The starting design is a 90-residue helical minibinder that rests its second and third helices against its target, a sequence from a Pseudomonadota protein described as a fusion product of 3-hydroxyacyl-CoA dehydrogenase.

Target sequence: MSDLESRFQEAVEKVRSAPEDGGFKPSNEYKLKMYALYRQAVDGDVQGKKPGMLNPIARYKWQAWADMKGKSSEDAMQAYVAEVEKVEAEYG

Starting design: GAEELLKRLLDAKENGDYSKKELIELIVDAGLYIKENPPLKEEHRKLYDSILEAALNAEDKSEKALRALIKDEIKYMRILAEREERGELQ

Predicted structure:
Amino acid sequence: MSDLESRFQEAVEKVRSAPEDGGFKPSNEYKLKMYALYRQAVDGDVQGKKPGMLNPIARYKWQAWADMKGKSSEDAMQAYVAEVEKVEAEYG
Amino acid sequence: GAEELLKRLLDAKENGDYSKKELIELIVDAGLYIKENPPLKEEHRKLYDSILEAALNAEDKSEKALRALIKDEIKYMRILAEREERGELQ
């Protein structure tokens, strides 16, 4: 496992285990971005059919991932780690 | 662009013939454009965050709530239309 992959998995765990009573209150914008970076890092370019507008959560998640199209797994991992580090510098 | 979406939102505001399904579809479509154009000024952050939250939950809203959201999207879309016009003048 590369050093970047290890830092990425550590960052993912920090997001999953973030305390609810911490100082950081993630916006929907942040949640969508982190979902998209994770999917791009792990699964590559967007897959599956565009969800309909009557399923808004699925539609917004799909679009956030689609907007990452062409970003390499390495770049997506680096961006994910950078966002977590930015949050830690401000709130941690 | 923002101008086209603004025209669609204004039509929905004035036109009682929109079905609930049509209101949701427009709200989500406009909300996706708004999401791609986050605020440049902090004073717009609260409106932006509120719109995104409401659009994500649009399918659970009453028609009255959907029309209130249309008004909020109009407010933000006017901001975006002005930004796009200024960008074209650079």

All structures and binding outcomes here are a model's in silico predictions, not measurements.

Binder helix 2 lies along the target's loop residues M53 and L54, and its V28 and L32 meet target Y60. From helix 3, binder L52 and L56 also reach that tyrosine. Around this largely hydrophobic center, binder K35 and R45 form salt bridges with target D67 and E29, respectively. Each mutant is built on and compared with the baseline, the best design so far.

## Mutant 1: L56N

Binder L56, in helix 3, lies against target N28, I57 and Y60. With asparagine there, computed binding is about level, and the baseline stays. The binder sits differently, however: N56 contacts target G52 and L54 and hydrogen bonds to the backbone of M53 and L54. These polar contacts may make up for the lost leucine packing.

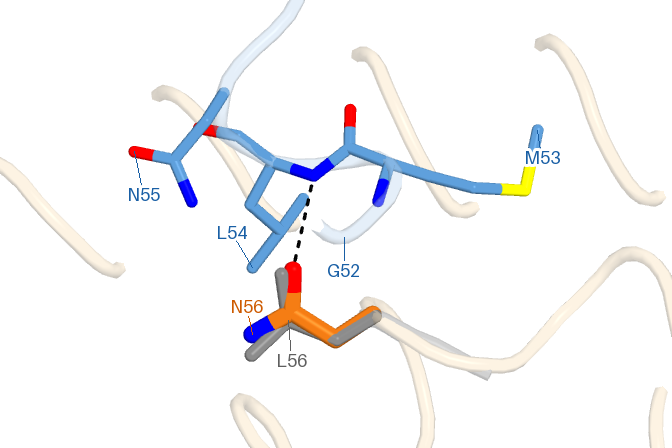
L56N near target G52, M53, L54 and N55, with the old binder laid onto the new pose (old side chain gray, new one orange, target residues blue). The close-ups each come from a single predicted structure, whose polar contacts are dashed; the text goes by what most predictions agree on, which may be fewer bonds.

## Mutant 2: L32F and E36N

In helix 2, binder L32 touches target M53, R59, Y60 and Q63, while E36 sits near the like charge of target D67. The pair is predicted to destabilize the complex severely and is dropped. No reliable pose emerges. Crowding by the phenyl ring may outweigh any relief of charge repulsion, though the effects cannot be separated.

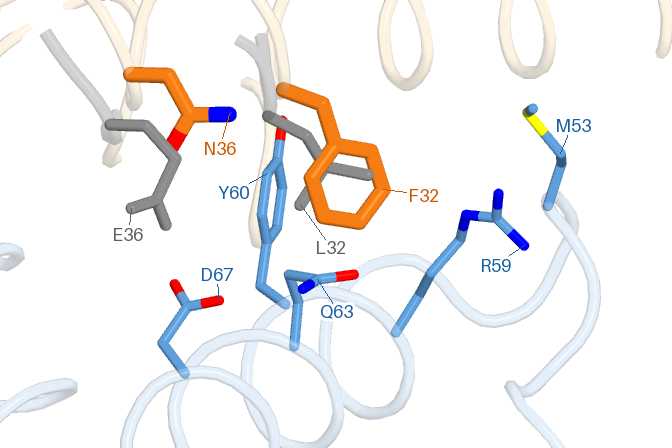
L32F and E36N with target M53, R59, Y60, Q63 and D67.

## Mutant 3: L56K

Lysine replaces the binder leucine that meets target N28, I57 and Y60. This mutant is a poorer predicted binder, so leucine stays. The pose shifts, leaving K56 only a backbone-to-backbone hydrogen bond with target M53. Lysine seems to give up the leucine's packing without the compensation that asparagine finds.

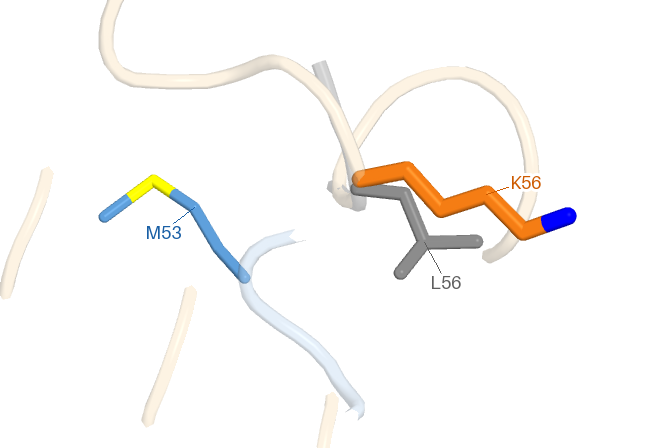
L56K beside target M53, with the old binder overlaid on the new pose.

## Mutant 4: V28F

Binder V28, in helix 2, nestles among target M53, P56 and Y60, and its backbone hydrogen bonds to Y60. Computed binding goes down sharply with phenylalanine, which is not kept. The binder can no longer be placed with confidence, probably because the ring is too large for the space valine fills.

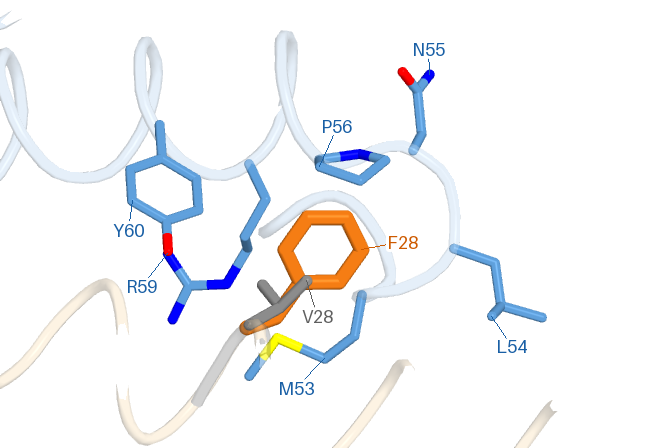
V28F laid onto the earlier pose, with target M53, L54, N55, P56, R59 and Y60.

## Mutant 5: L56V

This substitution keeps binder position 56 hydrophobic but shortens the side chain facing target N28, I57 and Y60. It is expected to hurt greatly and is set aside. The model settles on no convincing arrangement. Valine may lack both leucine's reach and the hydrogen-bonding group that gives asparagine an alternative.

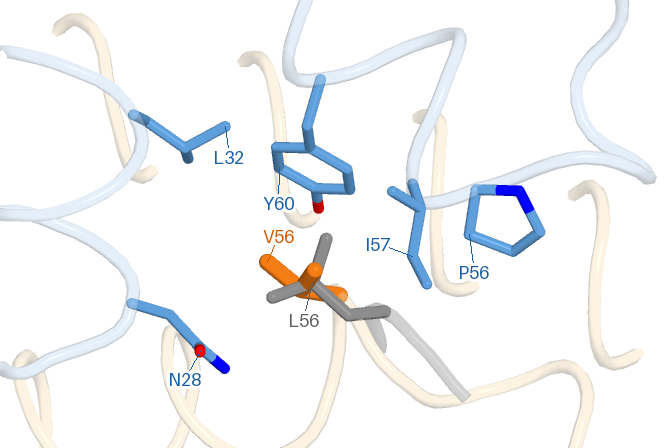
L56V with target N28, L32, P56, I57 and Y60.

## Mutant 6: D29E

Binder D29, in helix 2, leans on target M53, and glutamate adds a methylene while keeping the charge. The mutant is a better predicted binder and becomes the baseline. Binder E29 still touches only M53, so the contacts do not explain the gain. Glutamate's stronger preference for helices may contribute.

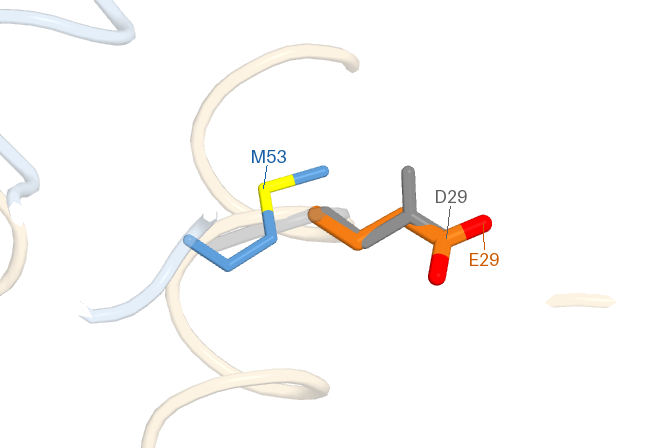
D29E next to target M53.

## Mutant 7: E42P

Binder E42, early in helix 3, has no lasting contact with the target. Proline leaves computed binding essentially unchanged and is not adopted. It makes no lasting contact either. Proline is often tolerated in a helix's first turn, where the backbone NH it lacks is not needed, and that may apply here.

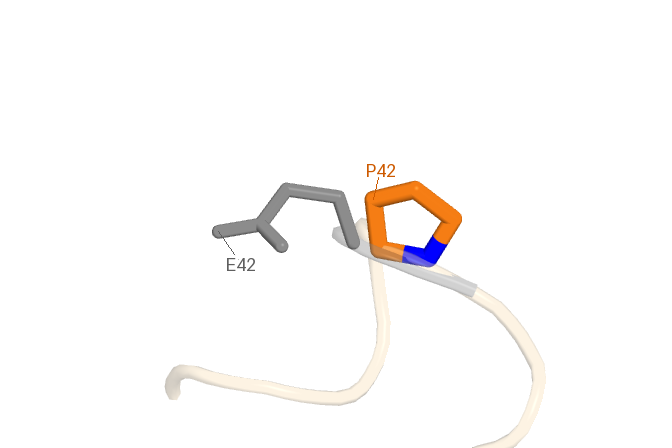
E42P, with no target residue near enough to draw.

## Mutant 8: A58G

Binder A58, in helix 3, only grazes target P56. Removing its methyl group is predicted to destabilize the complex strongly, so alanine remains. The mutant has no dependable pose. So slight a contact hardly accounts for this, and a plausible cause is that flexible glycine loosens the helix carrying binder L56.

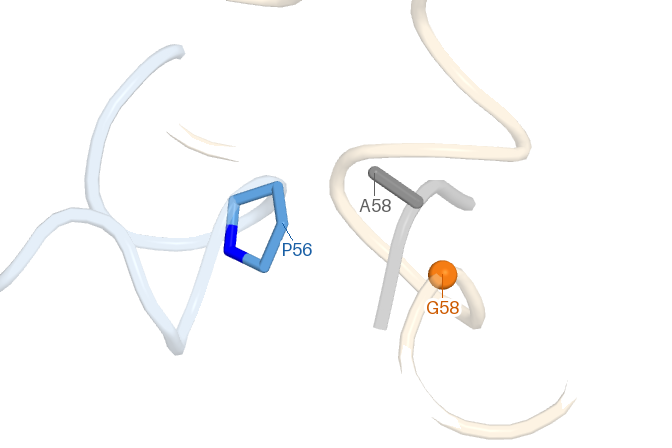
A58G superimposed on the earlier pose, near target P56.

## Mutant 9: V28I and L32V

Binder V28 and L32 both touch target M53 and Y60; here the first gains a carbon and the second loses one. The result is a far poorer predicted binder, and neither substitution is kept. Its placement is uncertain. Since total side-chain volume is conserved, local shape probably matters, although either substitution could be responsible.

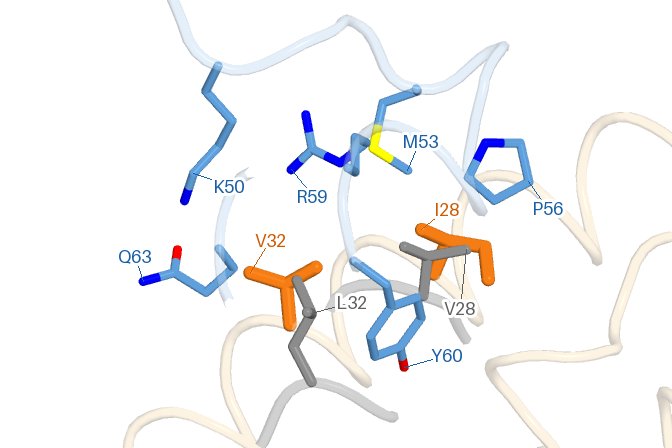
V28I and L32V with target K50, M53, P56, R59, Y60 and Q63.

## Mutant 10: N57H and L69V

Neither binder N57, in helix 3, nor L69, in helix 4, contacts the target consistently. Computed binding goes up, and both substitutions join D29E in the baseline. H57 brushes target I57, V69 makes no regular contact, and binder A55 now rests on target Y60. Helix 3 may be seated a little differently, but neither substitution can be credited alone.

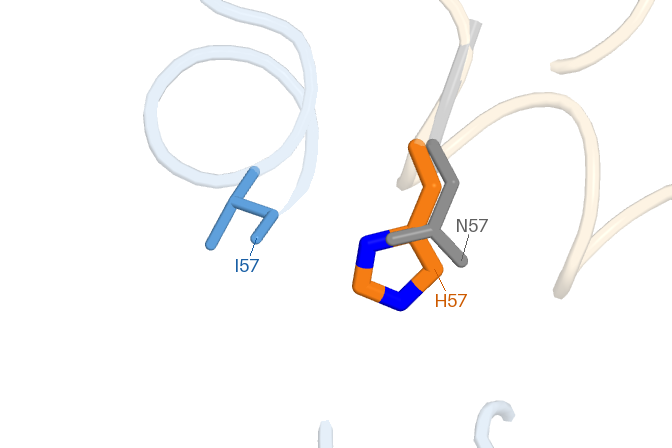
N57H beside target I57.

## Mutant 11: L32M and L56N

Both binder leucines touch target Y60, one from helix 2 and one from helix 3. Replacing them together is expected to hurt badly, and the baseline holds. In an altered pose, M32 meets target L54 and P56, while N56 again hydrogen bonds to the target's loop backbone. L56N alone is about neutral in the starting design, which casts suspicion on L32M or the combination, though the baseline has since changed.

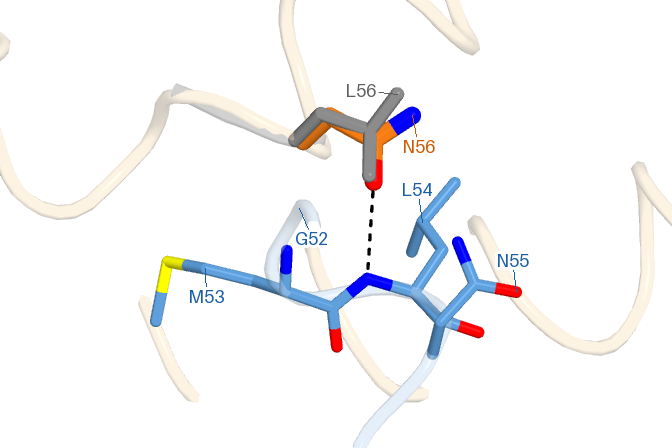
L56N with target G52, M53, L54 and N55, the old binder overlaid on the new pose.

## Mutant 12: L32D and Y48H

Binder L32 sits among target M53, R59, Y60 and Q63, and Y48, in helix 3, lies against target E29. Computed binding falls steeply, and the pair is discarded. No trustworthy pose is found. Burying a carboxylate in leucine's place is probably costly, though the loss of binder Y48 may also count.

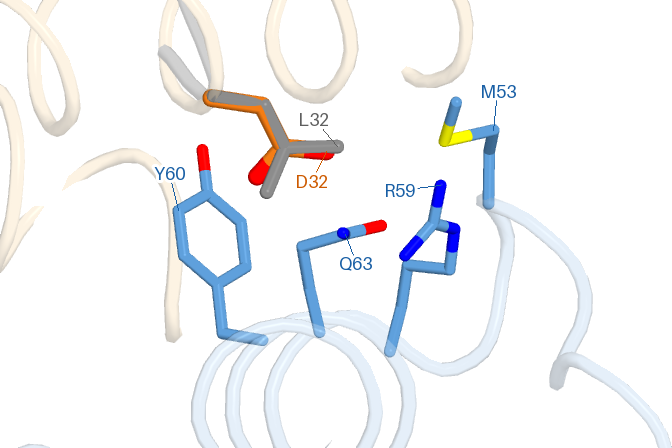
L32D laid onto the earlier pose, with target M53, R59, Y60 and Q63.

## Mutant 13: K35Y and L56W

In this baseline, binder K35 in helix 2 touches target L32 and Y60, and binder L56 touches target N28, I57 and Y60. The two aromatics make a much poorer predicted binder and are not retained. Y35 contacts target L32 and A64, and W56 adds target L32 and K61 to the leucine's partners. Binder V28, however, loses both its packing and its hydrogen bond with target Y60, suggesting that the added bulk disturbs the central fit.

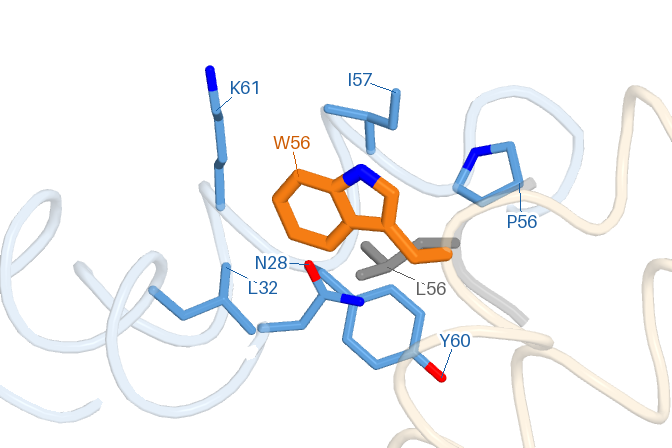
L56W with target N28, L32, P56, I57, Y60 and K61.

## Mutant 14: L32N

Asparagine puts a polar amide where binder L32 meets target M53, R59, Y60 and Q63. It is predicted to destabilize the complex greatly, so leucine stays. The mutant has no well-defined pose. This single substitution isolates position 32 and suggests that it needs leucine's nonpolar bulk and shape.

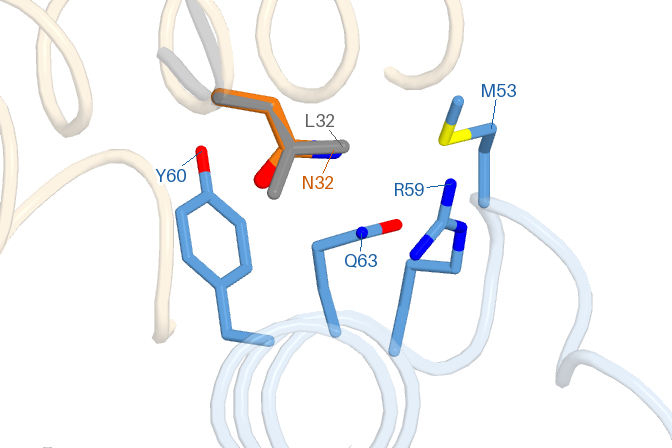
L32N superimposed on the earlier pose, with target M53, R59, Y60 and Q63.

## Mutant 15: V28Y and R45H

Binder V28 contacts target M53, P56 and Y60, while R45, in helix 3, pairs with the charge of target E29. Computed binding drops a long way, and neither substitution goes forward. The model cannot position this mutant reliably. Tyrosine probably crowds the site, as proposed for phenylalanine, and the shorter, mostly neutral histidine is unlikely to preserve the salt bridge.

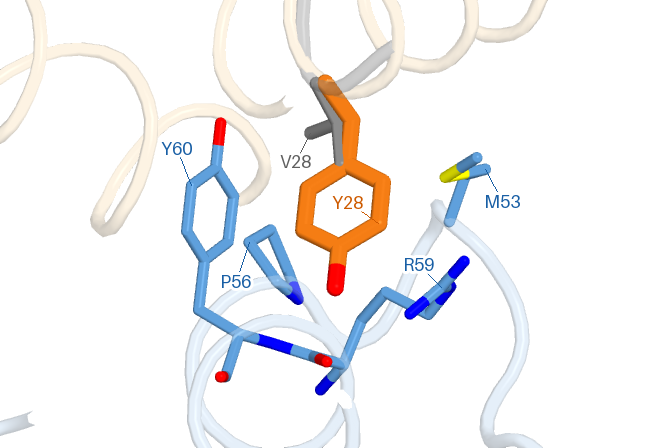
V28Y laid onto the earlier pose, with target M53, P56, R59 and Y60.

## Mutant 16: V28I and L56E

Of these two binder residues touching target Y60, V28 grows slightly and L56 takes on a negative charge. The combination is expected to hurt severely and is rejected. The binder shifts so that I28 touches target M53 and L54, and E56 hydrogen bonds to their backbone. Neither reaches Y60, which may contribute, though L56N shows that leaving the tyrosine is not always costly.

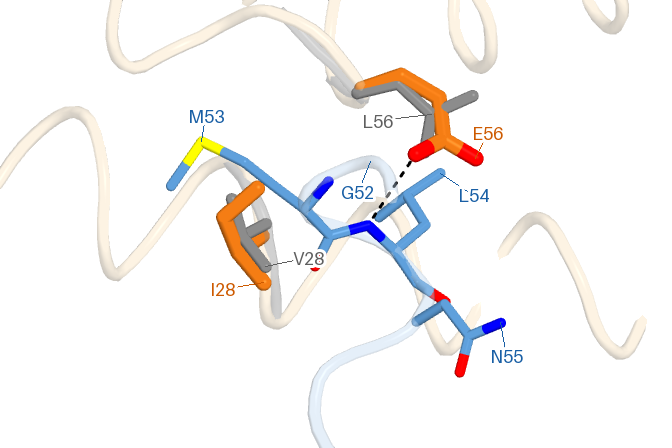
L56E and V28I with target G52, M53, L54 and N55, the old binder laid onto the new pose.

## Mutant 17: E53P and A55G

In helix 3, binder E53 hydrogen bonds to target N28, and A55 rests on target Y60. This mutant is a far poorer predicted binder, leaving the baseline in place. P53 only skims target N28, and G55 scarcely reaches target P56 and Y60. Binder L52 gains contact with target L32 as binder K35 loses it, and binder V28 and L32 lose their hydrogen bonds to Y60. Proline and glycine both disfavor a helix's middle, so a distortion may spread across the interface.

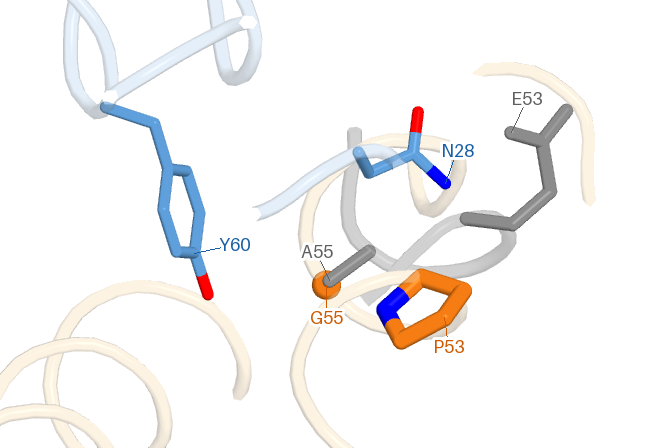
E53P and A55G with target N28 and Y60.

## The best design and what the target favors

The best design is mutant 10, carrying D29E, N57H and L69V. It is a far better predicted binder than the start, with a confidently modelled interface.

Final design: GAEELLKRLLDAKENGDYSKKELIELIVEAGLYIKENPPLKEEHRKLYDSILEAALHAEDKSEKALRAVIKDEIKYMRILAEREERGELQ

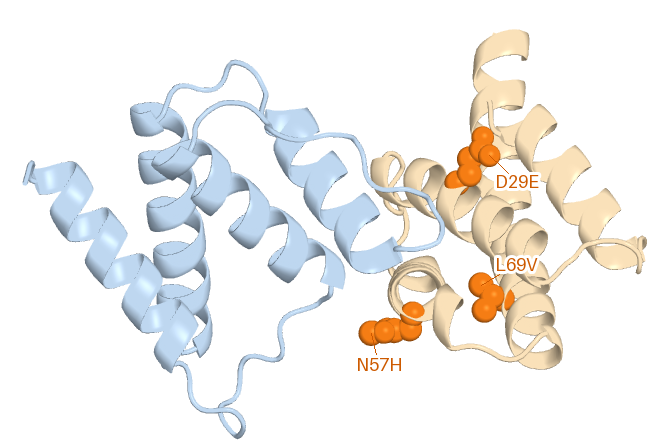
The final complex, with the target pale blue, the binder pale orange and the side chains changed by D29E, N57H and L69V as orange spheres.

The predictions favor closely fitted aliphatic side chains around target M53, P56 and Y60. On the binder, that means valine at 28 and leucine at 32, each with a backbone hydrogen bond to Y60, supported by alanine at 55 and leucine at 56. Asparagine at 56 can match leucine, but in a different pose.

Around this center, the favored design holds binder K21, I24, E25 and E29 against the target loop, with glutamate preferred to aspartate at 29. Binder R45 and Y48 meet target E29, and binder E53 hydrogen bonds to target N28. Binder H57 and V69 are favored as a pair.

The predictions argue against aromatic rings at binder position 28, polar or reshaped side chains at 32, valine or lysine at 56, and glycine or proline in the stretch of helix 3 from 53 to 58, though some of this evidence comes only from paired substitutions. Extra bulk that adds contacts is not favored when it disturbs the fit around target Y60.